# Shaping a nanobody against a hydrogenase maturation factor

The surface this nanobody covers consists of a strand, the loops around it and one face of a helix, with hydrophobic side chains lying among charged ones. It belongs to a hydrogenase maturation factor from Caballeronia, and the sequence may represent just one domain.

Target: MKRTYAYRGFSIVVETDAAIESSRKTTVGSTDGYFAIVQIATLEGEPITSPVRLTAFGERPFATEADTLMAGHSAGQRIIEDVLNADRDGQSDARK

Starting nanobody: EVQLQASGGGLVQAGGSLRLSCAASRSIFRNEARGWYRQAPGKQRELVASITSGGSTNYPDSVKGRFAISRDNAENTVYLQMNSLKPEDTAVYYCNTRLPDGVSFWGQGTQVTVSS

The predicted pose of the binder on its target:
Amino acid sequence: MKRTYAYRGFSIVVETDAAIESSRKTTVGSTDGYFAIVQIATLEGEPITSPVRLTAFGERPFATEADTLMAGHSAGQRIIEDVLNADRDGQSDARK
Amino acid sequence: EVQLQASGGGLVQAGGSLRLSCAASRSIFRNEARGWYRQAPGKQRELVASITSGGSTNYPDSVKGRFAISRDNAENTVYLQMNSLKPEDTAVYYCNTRLPDGVSFWGQGTQVTVSS
């Protein structure tokens, strides 16, 4: 699944990726969970970041697709806030 | 731009060494716990090194004594020194960062191939 969210002049593109690691293809239920793939783009759709993969704490998949989308949306907002703060702060040059 | 890119992979002979690096491009990754993982074809991704924000490290027995993780907070970069490499170490190596709210971010991987 893929969702796009507008935030402070950017688009947050969140794609869910079903986790099919060990067990699978059994009767019971859905997948072992989901991973998020997050990318920031302009409102015109031009990517401005590389995709970043998200997992829950402990490197596990998120339990539901809804949790995955919320985590991706939240992570995207943090990335955008960091981009905007870097512009305001004039991102300092990293010396060795 | 937001990157969490692992680099420094390549082809190396058994017994050789490689040093991987993972630079994070944004300040939101600064001072967070970091880890190195690997995934060989047909296998699950496994932890090979972790380092906390306070500098504490952890390694599985399979690499302990051969791999060393370190961090440079000024450069927002973590490193993995891999010594005494074995063919079994062949995999794609990934770095991550863990935020305090429990979400982990993963970068692109780098291929390490150890020939016998």

Residues are numbered sequentially along each chain, without an antibody numbering scheme. Edited residues are always the binder's. All structures and binding changes here come from computational predictions, and none is measured.

## Design 1

Ser27 in CDR1 goes to Ala, and Leu99 in CDR3 to Met. Neither has known contacts, since the model cannot place the starting nanobody confidently. Predicted affinity rises. Met99 now rests against the target's Arg78, and Ala27 grazes its Asp82. Flexible methionine may suit the hydrocarbon stem of arginine, though either edit could be responsible. Both are kept.

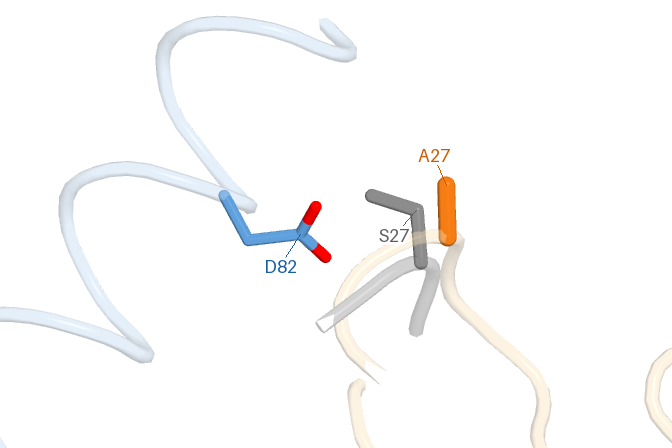
Ser27 to Ala near the target's Asp82, with the old side chain gray, the new one orange and target residues blue. Only one of the repeated predictions is pictured each time, with dashes for its possible hydrogen bonds; the discussion ignores those that don't recur across predictions.

## Design 2

Met99, which lies against the target's Arg78, goes to Tyr. Ser104, whose backbone hydrogen-bonds to that of the target's Thr55, goes to Asp. Computed binding goes down, and the pose becomes uncertain. A rigid ring may fit poorly, or aspartate may be repelled by the target's nearby Glu59.

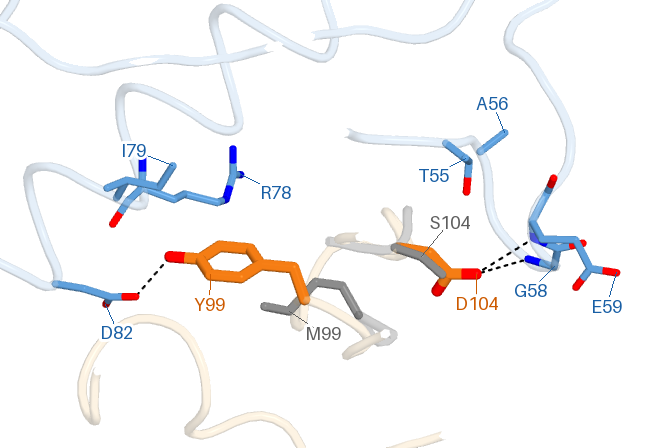
Ser104 to Asp and Met99 to Tyr, with target residues including Thr55, Glu59 and Arg78.

## Design 3

The edits are Ile28 to Leu and Gly102 to Ser. Ile28 contacts the target's Ile79 and Asp82, with a backbone hydrogen bond to the latter. Gly102 pairs backbones with the target's Phe57. Predicted affinity falls sharply, and no reliable pose remains. Glycine allows backbone angles that other residues resist, so even serine might strain CDR3.

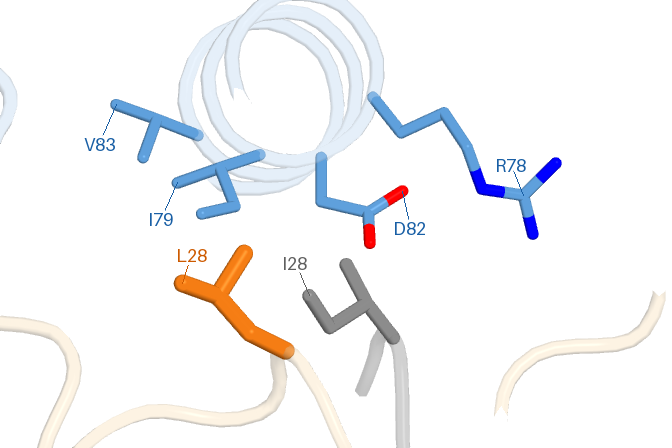
Ile28 to Leu beside the target's Arg78, Ile79, Asp82 and Val83.

## Design 4

Ile28 goes to Ser and Gly102 to Leu, again at the contacts with the target's helix and Phe57. By the model, this design is far less likely to bind, and its placement is unclear. Serine offers less hydrophobic surface, while leucine may crowd the CDR3 turn.

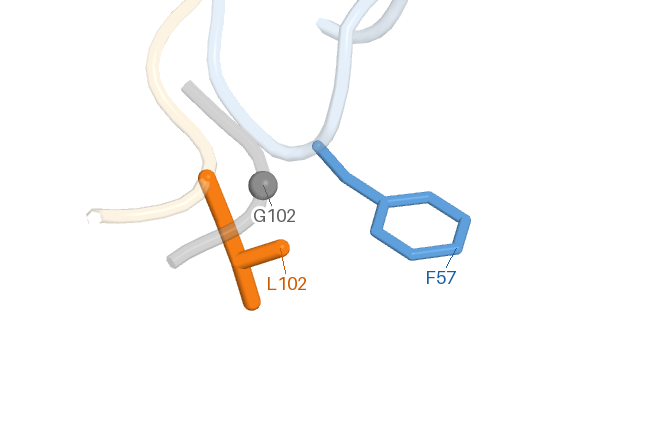
Gly102 to Leu beside the target's Phe57.

## Design 5

Ala27 goes to Val and Asn96 to Phe. The old residues only brush the target, at Asp82 and Glu59 respectively. Computed binding drops, with no dependable pose. Both edits put hydrophobic bulk near acidic groups, which may be unfavorable.

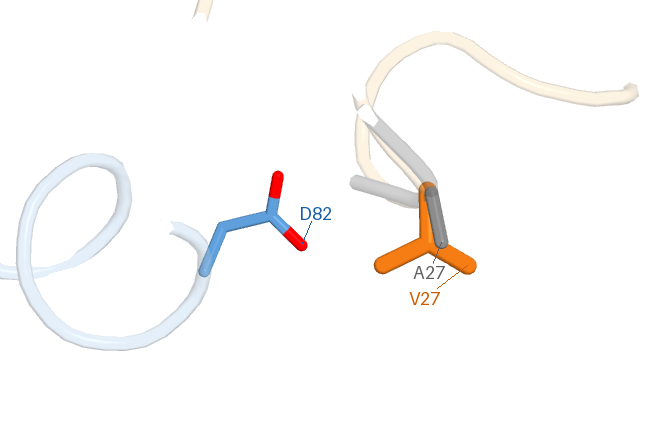
Ala27 to Val near the target's Asp82.

## Design 6

Asp101, in light contact with the target's Arg78, goes to Glu. Gly102, bonded to the target's Phe57 backbone, goes to Arg. The result is a large fall in predicted affinity and an unsettled pose. Glutamate preserves the charge, so suspicion leans toward the loss of glycine.

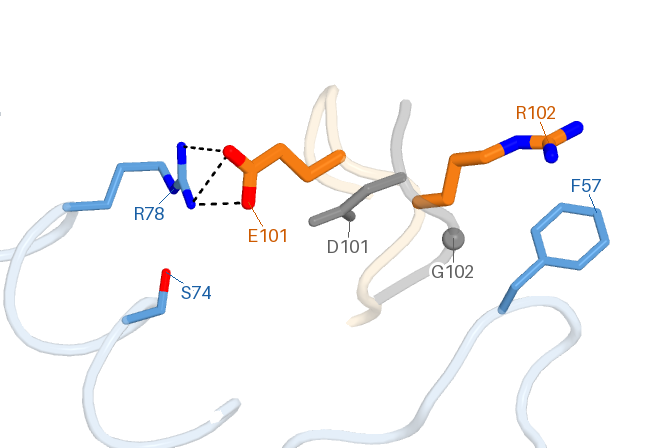
Gly102 to Arg and Asp101 to Glu, with the target's Phe57, Ser74 and Arg78.

## Design 7

Ile28, against the target's Ile79 and Asp82, goes to Tyr. Val103, nestled against the target's Leu54 and Phe62, goes to His. Computed binding goes down steeply, and the model finds no convincing arrangement. Polar histidine probably suits that hydrophobic patch poorly, and tyrosine may be too large.

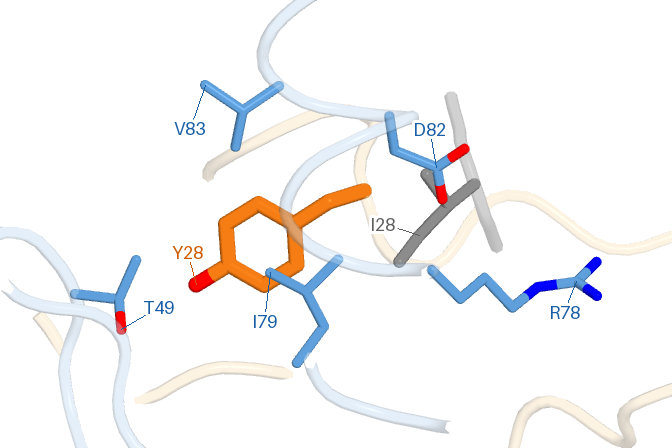
Ile28 to Tyr among target residues including Arg78, Ile79 and Asp82.

## Design 8

Gly102 goes to Glu and Ser104 to Asp, at the backbone bonds to the target's Phe57 and Thr55. The model rates this design less likely to bind and cannot settle its position. Besides removing glycine, the edits bring two negative charges toward a target loop that already carries Glu59.

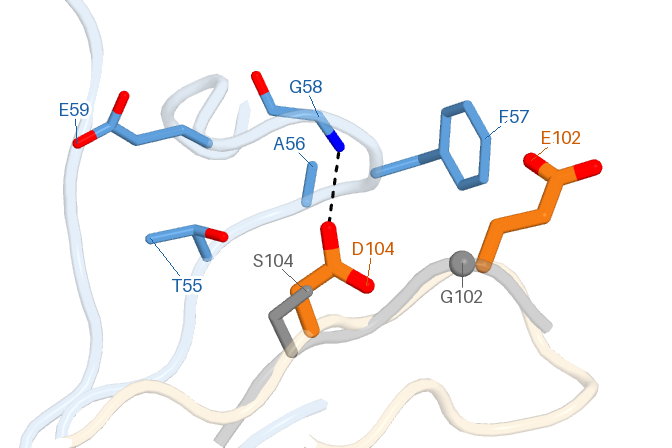
Ser104 to Asp and Gly102 to Glu along the target's Thr55 to Glu59.

## Design 9

Arg26, which skims the target's Asp82 and Ala86, goes to Lys. Phe105, which packs against the target's Val52, Leu54, Ala75 and Ile79, goes to His. Predicted affinity falls a long way, leaving no trustworthy pose. Lysine keeps the charge, so the likelier cause is a smaller, more polar ring in the hydrophobic pocket between strand and helix.

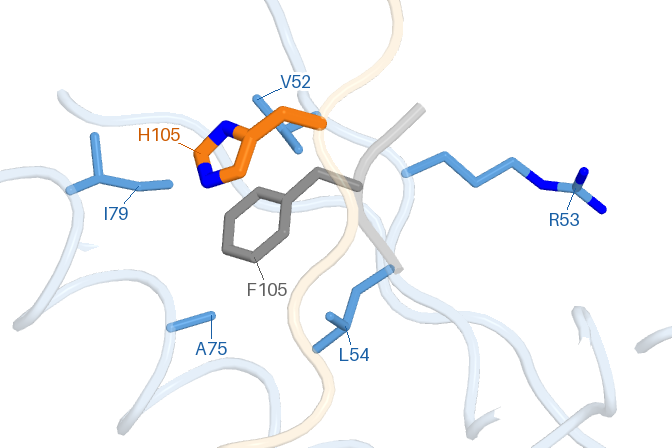
Phe105 to His among the target's Val52, Arg53, Leu54, Ala75 and Ile79.

## Design 10

Ile28, on the target's Ile79 and Asp82, goes to Leu, and Glu32, with no lasting contact, goes to Ala. Computed binding stays about level, and the best design so far stands.

Leu28 only grazes the target's Arg78, and Ala32 makes no stable contact. Hydrogen bonds from binder Tyr37 to target Glu59 and from binder Gly102 to target Phe57 disappear. Because leucine is tolerated here, Gly102 to Ser becomes the main suspect in design 3, perhaps more through loop shape than through that one bond.

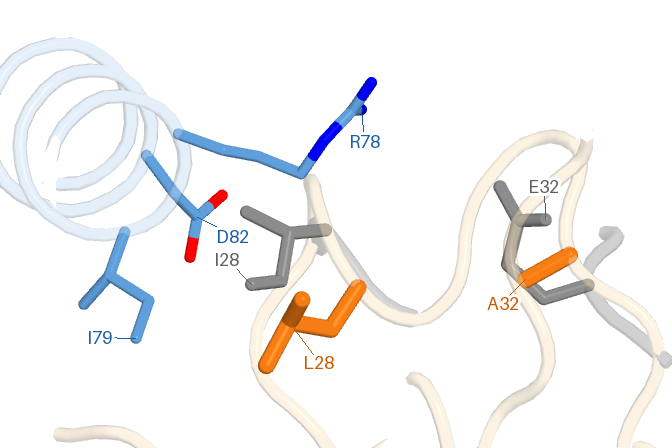
Ile28 to Leu and Glu32 to Ala, with the target's Arg78, Ile79 and Asp82.

## Design 11

Arg26, at the fringe of the target's Asp82 and Ala86, goes to Met. Phe105, in the pocket between strand and helix, goes to Trp. Predicted affinity rises, and both edits are carried forward.

Met26 packs against the target's Ile79 and Asp82. Trp105 keeps the pocket contacts and also reaches the target's Arg78. Binder Val2 and Trp106 lose their packing on target Ile79 and Leu54, respectively. The added hydrophobic coverage plausibly outweighs those losses, though the edits cannot be credited separately.

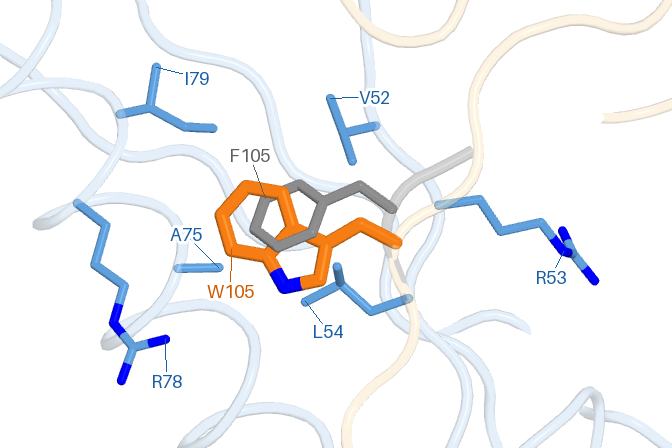
Phe105 to Trp among target residues including Val52, Leu54, Ala75, Arg78 and Ile79.

## Design 12

Ala27 goes to Lys and Asp101 to Leu. In the best design so far, Ala27's backbone hydrogen-bonds to the target's Asp82, and Asp101 forms a salt bridge with its Arg78. Computed binding goes far down, and the pose is no longer clear. Leucine cannot form that salt bridge, a likely cost, although lysine may contribute.

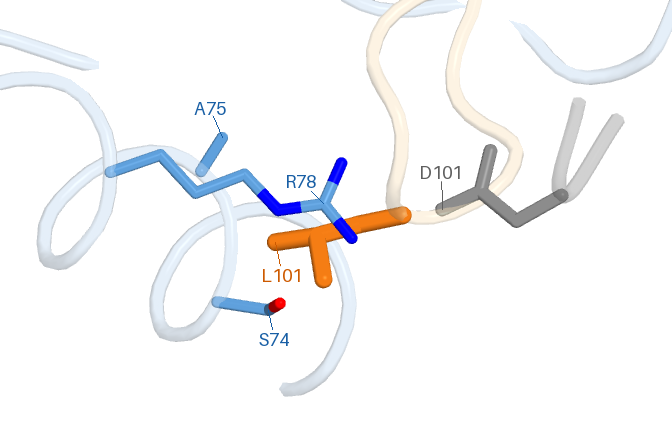
Asp101 to Leu, laid onto the earlier design's pose, with the target's Ser74, Ala75 and Arg78.

## Design 13

Met26, on the target's Ile79 and Asp82, goes to Val. Val103, on the target's Leu54 and Phe62, goes to Pro. Binding becomes much less likely by the model, which yields no firm pose. Proline may distort the stretch of CDR3 that pairs with the target's backbone, and valine lacks methionine's reach.

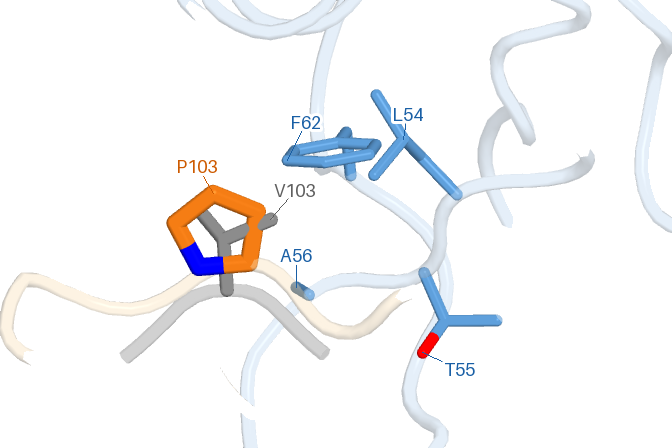
Val103 to Pro with the target's Leu54, Thr55, Ala56 and Phe62.

## Design 14

Ile28, now just touching the target's Arg78, and Gly102, bonded to its Phe57 backbone, both go to Pro. Predicted affinity plunges, and the placement is uncertain. Proline restricts the backbone and has no amide hydrogen to donate, so it could disrupt either loop.

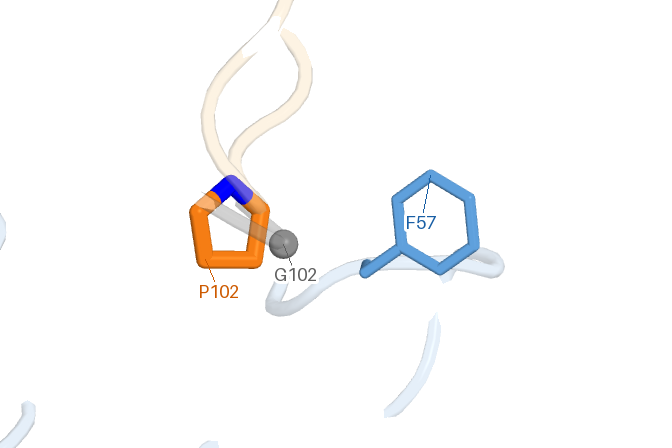
Gly102 to Pro beside the target's Phe57.

## Design 15

Ala27, whose backbone bonds to the target's Asp82, goes to Asn. Ile28, lightly touching the target's Arg78, goes to Val. Computed binding is essentially unchanged, and the edits are not kept. Asn27 retains the backbone bond, and Val28 brushes Asp82. These positions seem to accept some modest changes, as suits the rim of an interface.

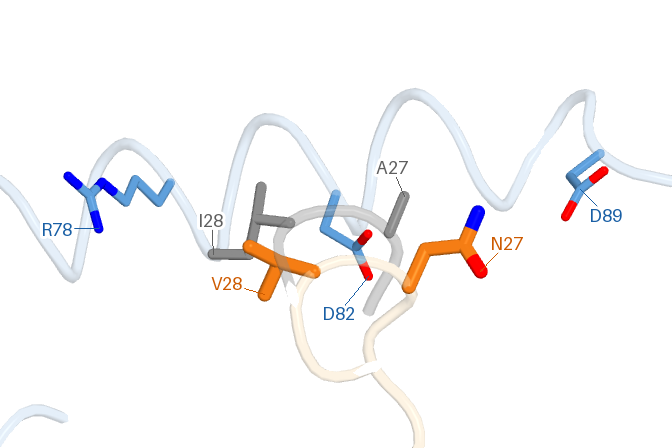
Ala27 to Asn and Ile28 to Val, with the target's Arg78, Asp82 and Asp89.

## Design 16

Glu32 goes to Gly and Arg98 to Met. Neither old residue holds a persistent contact with the target. Predicted affinity rises greatly, and both edits are kept.

Met98 packs against the target's Phe57 and Gly58, while Gly32 remains without a steady partner. Binder Ser104 gains a hydrogen bond to the target's Gly58 backbone, and Trp105 leaves the target's Arg78. Exchanging an unengaged charge for a hydrophobic contact is a plausible explanation, but Gly32 could also help by reshaping CDR1.

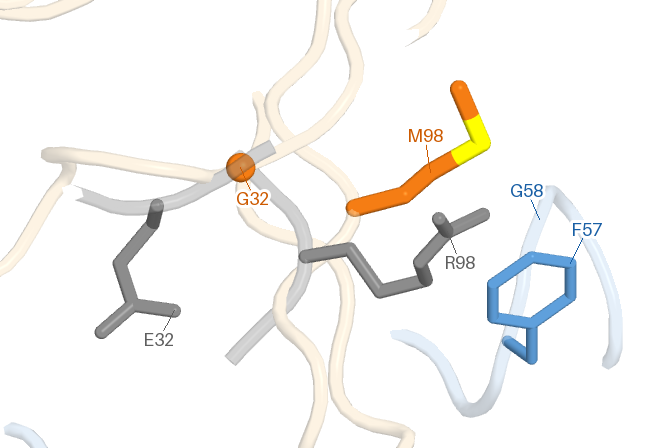
Arg98 to Met and Glu32 to Gly, with the target's Phe57 and Gly58.

## Design 17

Met26, on the target's Ile79 and Asp82, goes to Leu. Ser104, which pairs backbones with the target's Thr55 and hydrogen-bonds to its Ala56 and Gly58 backbone, goes to His. Computed binding goes down sharply.

Leu26 keeps the same partners. His104 retains the Thr55 and Gly58 bonds and presses against Gly58, but loses the Ala56 bond. The salt bridge from binder Asp101 to target Arg78 also breaks. The larger ring may displace CDR3, though an effect of leucine cannot be excluded.

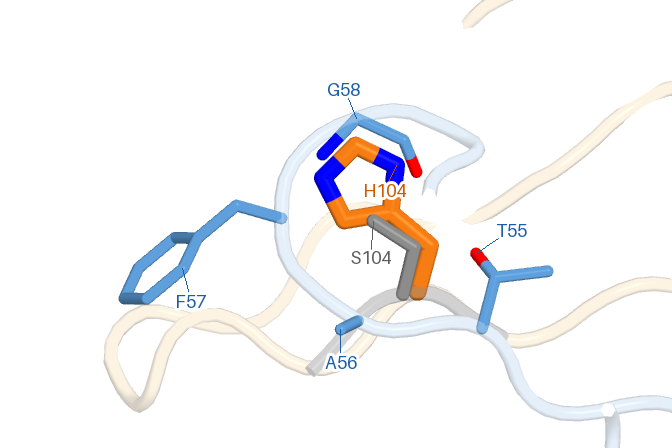
Ser104 to His beside the target's Thr55, Ala56, Phe57 and Gly58.

## What this target wants

Design 16 is the best overall, carrying Met26, Ala27, Gly32, Met98, Met99 and Trp105. Its predicted binding is far better than that of the start, and the modelled interface is moderately confident.

Final nanobody: EVQLQASGGGLVQAGGSLRLSCAASMAIFRNGARGWYRQAPGKQRELVASITSGGSTNYPDSVKGRFAISRDNAENTVYLQMNSLKPEDTAVYYCNTMMPDGVSWWGQGTQVTVSS

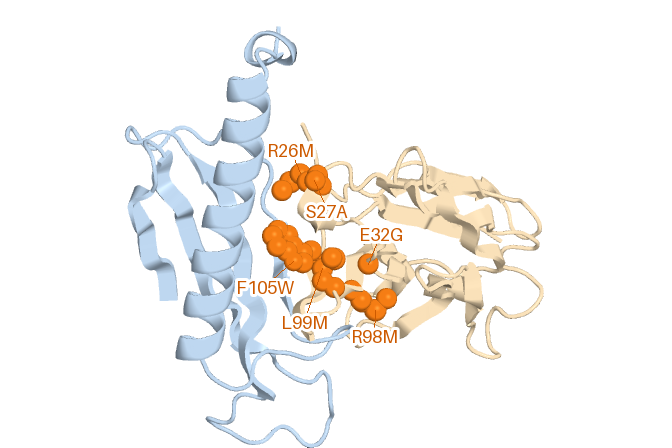
The final complex, with the target pale blue, the binder pale orange and side chains that differ from the start as orange spheres.

The predictions favor an interface carried mainly by CDR3, although paired edits leave each position's share uncertain. Hydrophobic side chains suit four places: Trp105 between the target's strand and helix, Val103 on its Leu54 and Phe62, Met98 on its Phe57 and Gly58, and, from CDR1, Met26 on its Ile79 and Asp82. Alongside them, the model favors acidic Asp101 opposite the target's Arg78, flexible Gly102, and a small, polar Ser104 bonding to the target's backbone.

The framework adds contacts that no edit tests. Binder Trp106 pairs backbones with target Arg53 and touches Thr55 and Glu59, binder Tyr37 rests on target Glu59, and binder Gln44 hydrogen-bonds to target Glu21. Binder Arg45 lies near target Arg53, a possible repulsion.

The predictions argue against replacing Gly102, placing histidine at 103 or 105, putting aspartate or a bulky ring at 104, removing the charge at 101, and introducing proline into the contacting loops.